Notebook: changes to a 72-residue minibinder against a bacterial TPR repeat protein

The target is a tetratricopeptide (TPR) repeat protein from Pseudoteredinibacter, and the chain used here may be one domain of it. TPR motifs are pairs of helices that stack side by side and often serve as docking surfaces for other proteins.

Target sequence: MSLDSNIAHQIEELCDRGYQLYDEQSYEAALRVFYQAWLKLPKPQAQYQQAAWVLTAIGDSYYKLSNYSQSIEALNSALHCPGGQLAFIHTRLAQAYYESGDKNSSAEHFQKAEEMDPKQTQKLAPKYRLFIKNNRLKR

The site is mostly helical. Target residues Tyr35, Trp38, Leu31, Leu39, Leu55, Ile58, Tyr62 and Leu65 offer greasy and aromatic surface. Around them lie charged and polar residues: Glu28, Arg32, Gln36, Gln70, Glu73 and Ser77 on helices, and Lys43, Gln45 and Asn67 in loops. The binder meets this site with its third helix, its fourth helix and the loop between them.

Starting binder: MLKELIKKAKTKEEKRKVIEIIYDEILKEAPGWSEEEKFDKLVDIFIKYKLPSSGEGLEFFQELIEEFKKER

Backbone model:
Amino acid sequence: MSLDSNIAHQIEELCDRGYQLYDEQSYEAALRVFYQAWLKLPKPQAQYQQAAWVLTAIGDSYYKLSNYSQSIEALNSALHCPGGQLAFIHTRLAQAYYESGDKNSSAEHFQKAEEMDPKQTQKLAPKYRLFIKNNRLKR
Amino acid sequence: MLKELIKKAKTKEEKRKVIEIIYDEILKEAPGWSEEEKFDKLVDIFIKYKLPSSGEGLEFFQELIEEFKKER
């Protein structure tokens, strides 16, 4: 079901504002704006692709705060929204799982990210690129 | 302390009650705050105490906020 155009525009404006704060490294302030964007979604929220956008933004912000468990929760939910199976979400999940110590889930999501877009892992920090090289799955 | 209350709440109903207690205690401690200030504080509590951030958790959060707005 498509989202009302006025609501969709409001979510886009909030996400733009939240990402401005995110880019300034004000991640807690960004989260407040992204949570407000979530409030604009009609229930059930997860049926809209805009929910995937907002959940990804929430997950990215939690990742930057080193809150990896909440980052993983939000990003996994984004994957299950319409249009949410995106390579960059798998990349961020893999990074969050790596930092949380779940190396098996990390490797699985890096593999999925590379399968969807081979360039997803090329500019990552050296620790992730080395990890991917050493743990590349044969199955 | 708050983490442990969340941990003990198993059902959706129990979790909702815990969140309502948290929100009511915020309102008692911050009389005169705008609805935006109360909302920001609740988000800060979600961040600090690692409350659920899944799509289902956020739907529950929104339902709770909508219930409190109706009382006002």

No laboratory measurement stands behind these notes: the structures are computed, and each effect is called from a structure prediction model's own scoring of the interface.

Trial 1. Tagged S53G; the binder is now predicted to bind the target far less readily. Ser53 sits in the binder's loop, where it packs on target Tyr62 and Gln70, its side chain hydrogen-bonds to the backbone of Gln70, and its own backbone hydrogen-bonds to Glu73. With glycine, the model gives no trustworthy placement at this position. Glycine has no hydroxyl to offer Gln70, which probably accounts for part of the loss. The starting design remains the best design so far.

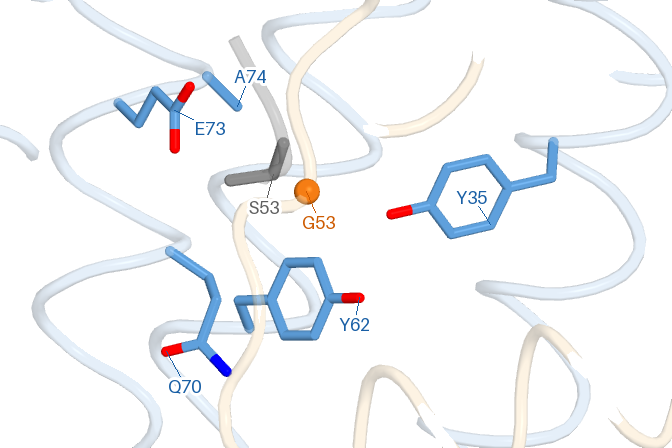
Close-up of S53G, with the old side chain in gray, the new one in orange and target residues Tyr35, Tyr62, Gln70, Glu73 and Ala74 in blue. Dashes in these pictures mark polar contacts in a single prediction; the description keeps to bonds found in a majority of the models.

Trial 2. The S54M variant is scored against the best design so far, and its predicted binding is judged much worse. Ser54, the next loop residue, makes only slight contact with target Glu73 and Ser77. Methionine there has no reliable modelled position. A long, greasy side chain probably suits this polar edge poorly. The change is dropped.

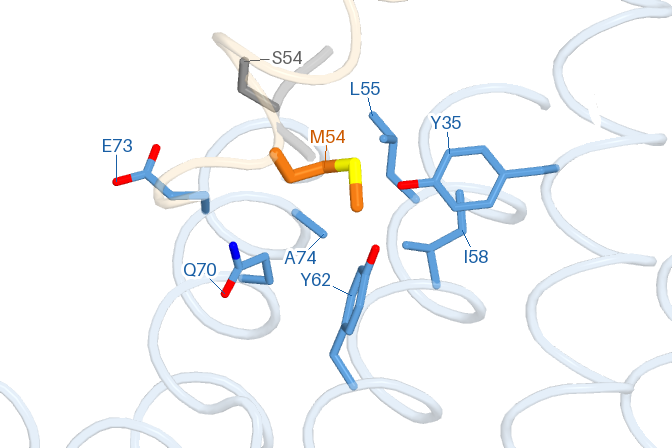
Close-up of S54M, with target residues Tyr35, Leu55, Ile58, Tyr62, Gln70, Glu73 and Ala74.

Trial 3. Mut S53R | predicted affinity flag: DOWN, by a wide margin. This returns to Ser53 and its contacts with target Tyr62, Gln70 and Glu73. Arginine could in principle pair with the acidic Glu73, yet the model finds no dependable pose for it. Its bulk is the likelier problem, since serine is small and already well engaged here. The best design so far is unchanged.

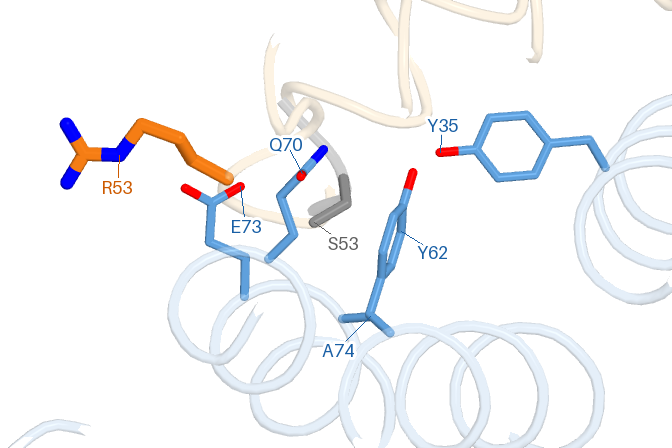
Close-up of S53R, the variant laid onto the earlier design's pose, with target residues Tyr35, Tyr62, Gln70, Glu73 and Ala74.

Trial 4. It is the D40N/E59Q variant whose binding to the target is assessed here, and that binding is predicted to be stronger than that of the best design so far. Binder residue 40, on helix 3, packs on target Arg32 both as aspartate and as asparagine. Residue 59, on helix 4, lies lightly against Trp38 and Gln45 before the change, and also touches Lys43 after it. Elsewhere, binder Lys50 gains a hydrogen bond to Asn67. These small shifts do not clearly explain the gain, and the pair cannot be split here. Both changes are carried forward.

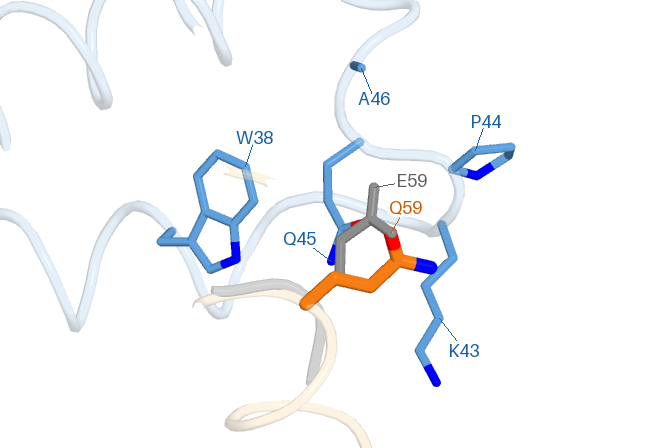
Close-up of E59Q, with target residues Trp38, Lys43, Pro44, Gln45 and Ala46.

Trial 5. Tagged F46D; the binder is now predicted to bind the target far less readily. Phe46 sits on helix 3, and its one listed contact is a hydrogen bond from its backbone to target Gln70. With aspartate, the placement is no longer reliable. Exchanging a large aromatic ring for a small charged group is a drastic step, and probably unsettles this stretch, though the contacts do not show what the ring itself does. Phe46 stays.

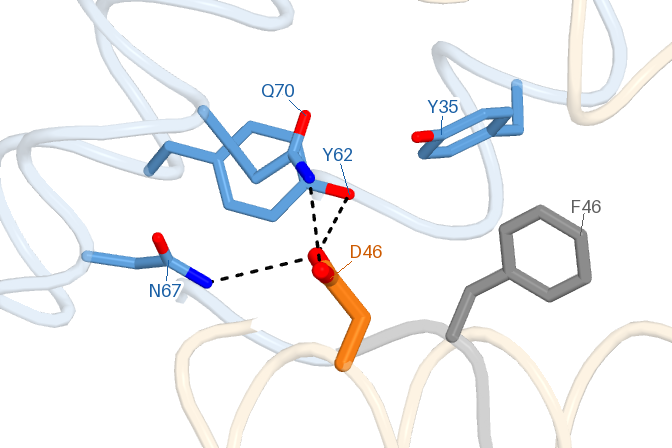
Close-up of F46D, with target residues Tyr35, Tyr62, Asn67 and Gln70.

Trial 6. The L58K/E63K variant is scored against the best design so far, and its predicted binding is judged much worse. Leu58, on helix 4, packs on target Tyr35 and Trp38; Glu63, further along, only brushes Lys43. Neither new lysine has a credible modelled pose. A charge among aromatic residues at 58, and a positive charge near Lys43 at 63, both look unfavorable, but the trial does not separate them. Neither change is kept.

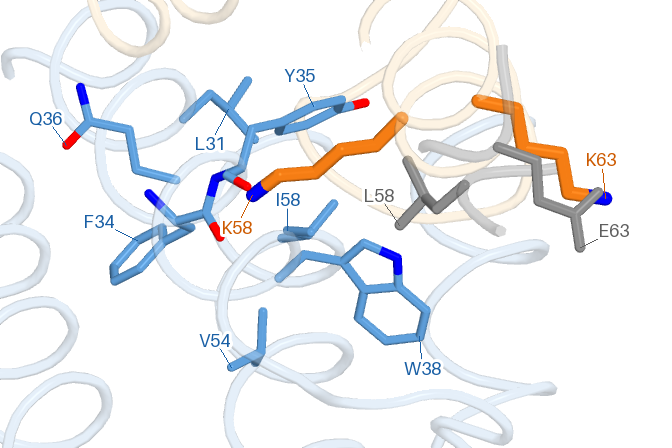
Close-up of L58K/E63K, the variant laid onto the earlier design's pose, with target residues Leu31, Phe34, Tyr35, Gln36, Trp38, Val54 and Ile58.

Trial 7. Mut F39H | predicted affinity flag: UP. Phe39, on helix 3, packs on target Tyr35, Gln36 and Leu39. Histidine keeps the contacts with Tyr35 and Gln36, gives up Leu39, and gains a hydrogen bond from its side chain to the backbone of Arg32. A ring that is both aromatic and polar probably suits this mixed patch better than a purely greasy one. The best design so far now carries F39H along with D40N and E59Q.

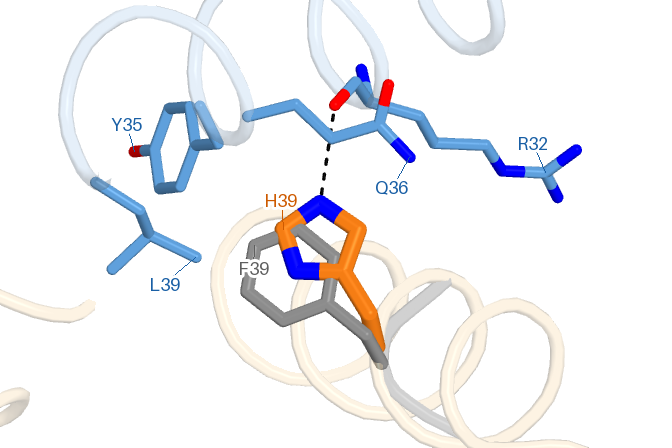
Close-up of F39H, with target residues Arg32, Tyr35, Gln36 and Leu39.

Trial 8. It is the N40D/Q59E variant whose binding to the target is assessed here, and that binding is predicted to be weaker than that of the best design so far. This undoes the pair from trial 4, now with His39 present. Asp40 still packs on target Arg32. Gln59 had been packing on Lys43 and Gln45 and hydrogen-bonding to the backbone of Gln45; Glu59 holds no steady contact. Losing the amide's contacts at 59 may be the larger part, but the two changes again move together. Asn40 and Gln59 stay.

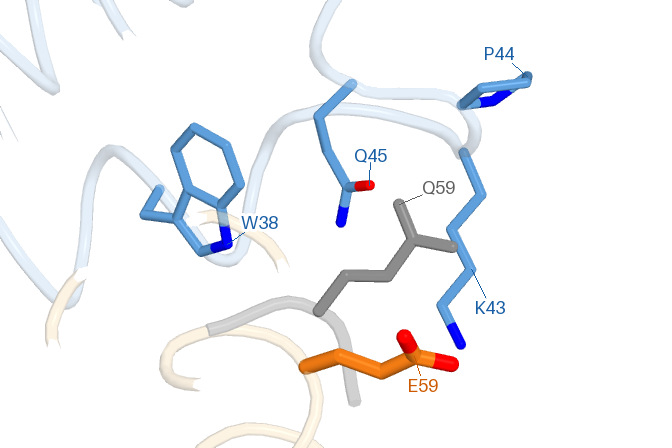
Close-up of Q59E, with target residues Trp38, Lys43, Pro44 and Gln45.

Trial 9. Tagged I47L/K50L; the binder is now predicted to bind the target far less readily. Ile47, on helix 3, packs on target Glu28, Leu31 and Tyr62, while Lys50, in the loop, packs on Asn67 and Gln70. Neither leucine is placed with any confidence. Leucine is close to isoleucine in size and greasiness but very unlike lysine, so K50L is the more drastic exchange; this trial alone cannot assign the loss. Both positions revert.

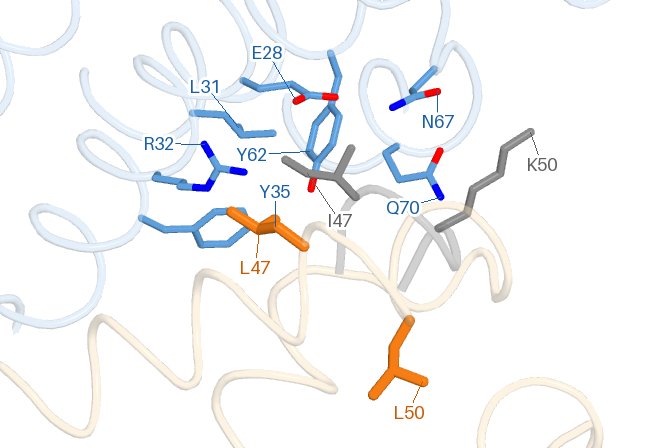
Close-up of I47L/K50L, with target residues Glu28, Leu31, Arg32, Tyr35, Tyr62, Asn67 and Gln70.

Trial 10. The N40H variant is scored against the best design so far, and its predicted binding is judged much worse. Asn40 packs on target Arg32, and histidine in its place has no settled pose. Asparagine and aspartate are both compact, so the bulkier ring is a plausible cause. Asn40 is retained.

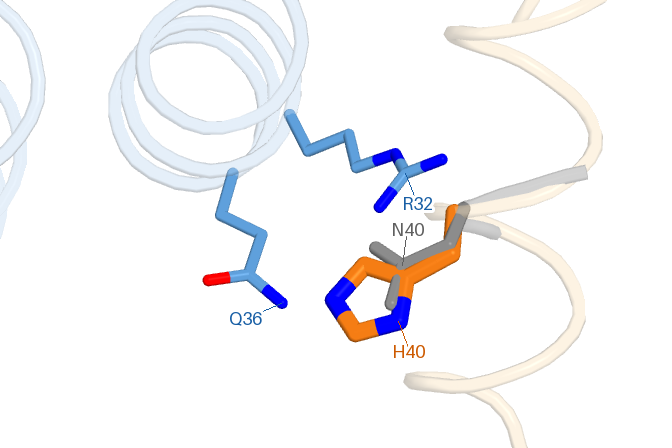
Close-up of N40H, the variant laid onto the earlier design's pose, with target residues Arg32 and Gln36.

Trial 11. Mut I47V/E63H | predicted affinity flag: DOWN, by a wide margin. Ile47 packs on target Glu28, Leu31 and Tyr62, and Glu63 packs on Lys43. Both replacements lack a believable position in the model. Valine is smaller than isoleucine and would fill less space, while histidine gives up glutamate's negative charge beside Lys43. Either could contribute. The best design so far stands.

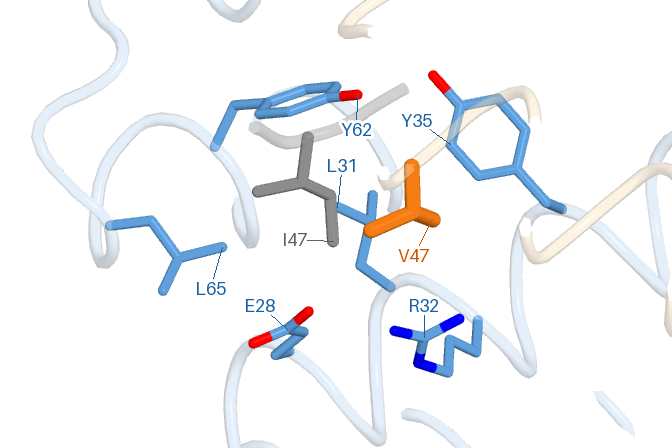
Close-up of I47V, with target residues Glu28, Leu31, Arg32, Tyr35, Tyr62 and Leu65.

Trial 12. It is the L58F variant whose binding to the target is assessed here, and that binding is predicted to be far weaker than that of the best design so far. Leu58 packs on target Tyr35 and Trp38; phenylalanine packs on Tyr35 and Leu39 instead. Other contacts move too: Ile47 loses Tyr62, Gln62 loses its hydrogen bond to Gln45, and the Gly55 backbone trades Ser77 for Trp38. The larger ring probably forces the helix to resettle. Leu58 stays.

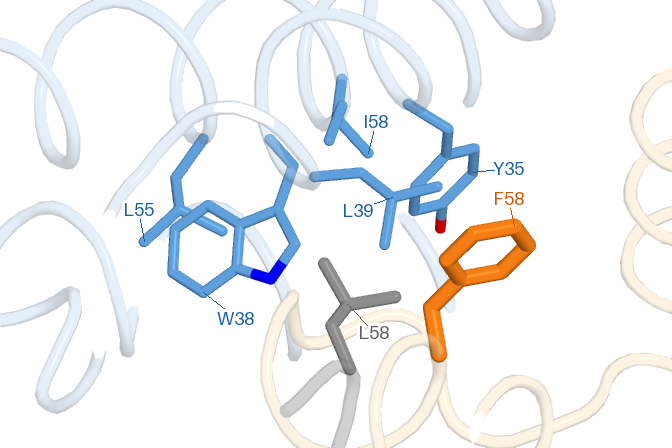
Close-up of L58F, with target residues Tyr35, Trp38, Leu39, Leu55 and Ile58.

Trial 13. Tagged I47V/S54Y; the binder is now predicted to bind the target far less readily. Ile47 makes the same contacts as before, and Ser54 lies lightly against target Leu55, Glu73 and Ser77. The model cannot place either new side chain with confidence. Tyrosine is far bulkier than serine, which may matter at so light a contact, but the shares of the two changes stay unknown. Neither is adopted.

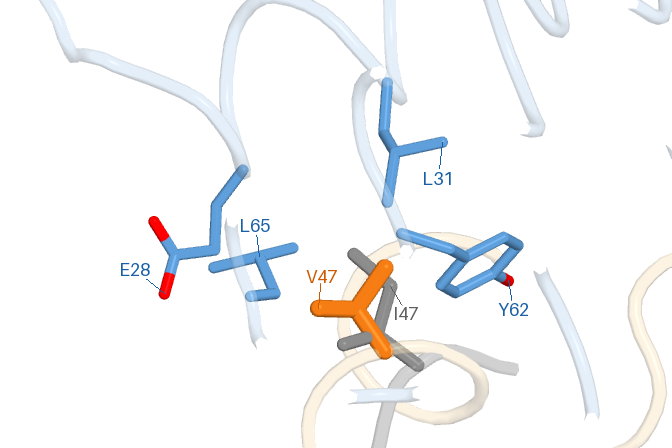
Close-up of I47V, with target residues Glu28, Leu31, Tyr62 and Leu65.

Trial 14. The L58Y variant is scored against the best design so far, and its predicted binding is judged much worse. As with phenylalanine, the new ring packs on target Tyr35 and Leu39 rather than Tyr35 and Trp38. Gln62 again loses Gln45, and the salt bridge to Lys43 passes from Glu66 to Glu63. Aromatic bulk again seems to be the difficulty. Leu58 is kept.

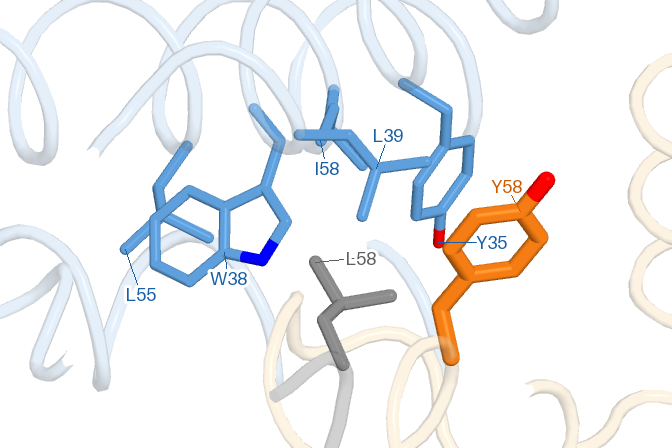
Close-up of L58Y, with target residues Tyr35, Trp38, Leu39, Leu55 and Ile58.

Trial 15. Mut K50L | predicted affinity flag: DOWN, by a wide margin. Here one of the changes from trial 9 stands alone. Lys50 packs on target Asn67 and Gln70, and leucine has no dependable pose. Leucine cannot hydrogen-bond through its side chain to these polar neighbors, a likely handicap. K50L is thus enough for a large predicted loss by itself, which leaves I47L unresolved. Lys50 remains.

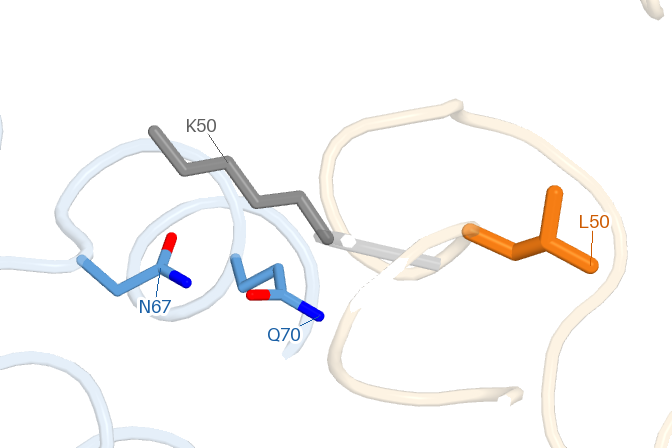
Close-up of K50L, the variant laid onto the earlier design's pose, with target residues Asn67 and Gln70.

Trial 16. It is the Q62T variant whose binding to the target is assessed here, and that binding is predicted to be stronger than that of the best design so far. Gln62, on helix 4, packs on target Leu39 and hydrogen-bonds to Gln45. Threonine keeps both and adds packing on Gln45, while the Leu58 backbone gains a hydrogen bond to Trp38. A small side chain with both a methyl and a hydroxyl probably suits this half-greasy, half-polar spot. Q62T joins the best design.

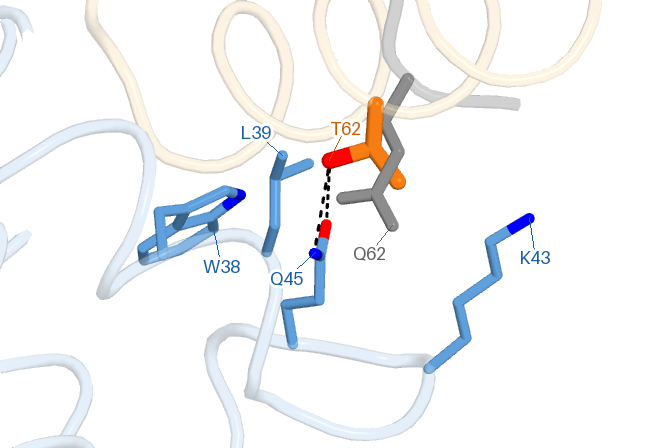
Close-up of Q62T, with target residues Trp38, Leu39, Lys43 and Gln45.

The overall best is the design from trial 16, which carries F39H/D40N/E59Q/Q62T and is predicted to bind far better than the start: MLKELIKKAKTKEEKRKVIEIIYDEILKEAPGWSEEEKHNKLVDIFIKYKLPSSGEGLQFFTELIEEFKKER

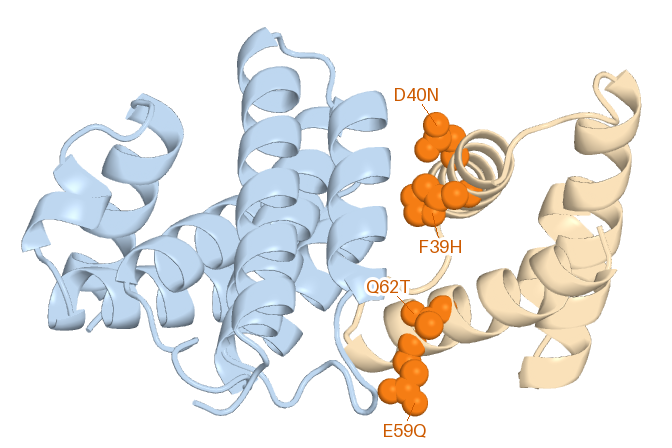
The whole final complex, target in pale blue and binder in pale orange, with the side chains that differ from the start shown as orange spheres.

What this target wants from a binder, as far as the predictions favor anything, is a snug greasy core with small or polar groups around it. At 58, leucine is favored against Tyr35 and Trp38; phenylalanine and tyrosine each fail alone, and lysine fails in a pair. Ile47 is best left alone, although its replacements were only tried alongside other changes. Phe46 should not become aspartate.

In the loop, the predictions favor serine at 53, where both glycine and arginine lose heavily, serine at 54 over methionine, and lysine at 50 over leucine, facing Asn67 and Gln70. On the helices, they favor histidine at 39, threonine at 62, and asparagine at 40 with glutamine at 59, the last two supported only as a pair. Histidine at 40 is to be avoided. Asp44 and Glu66, which form salt bridges with target Arg32 and Lys43, were never changed; keeping them is sensible but untested.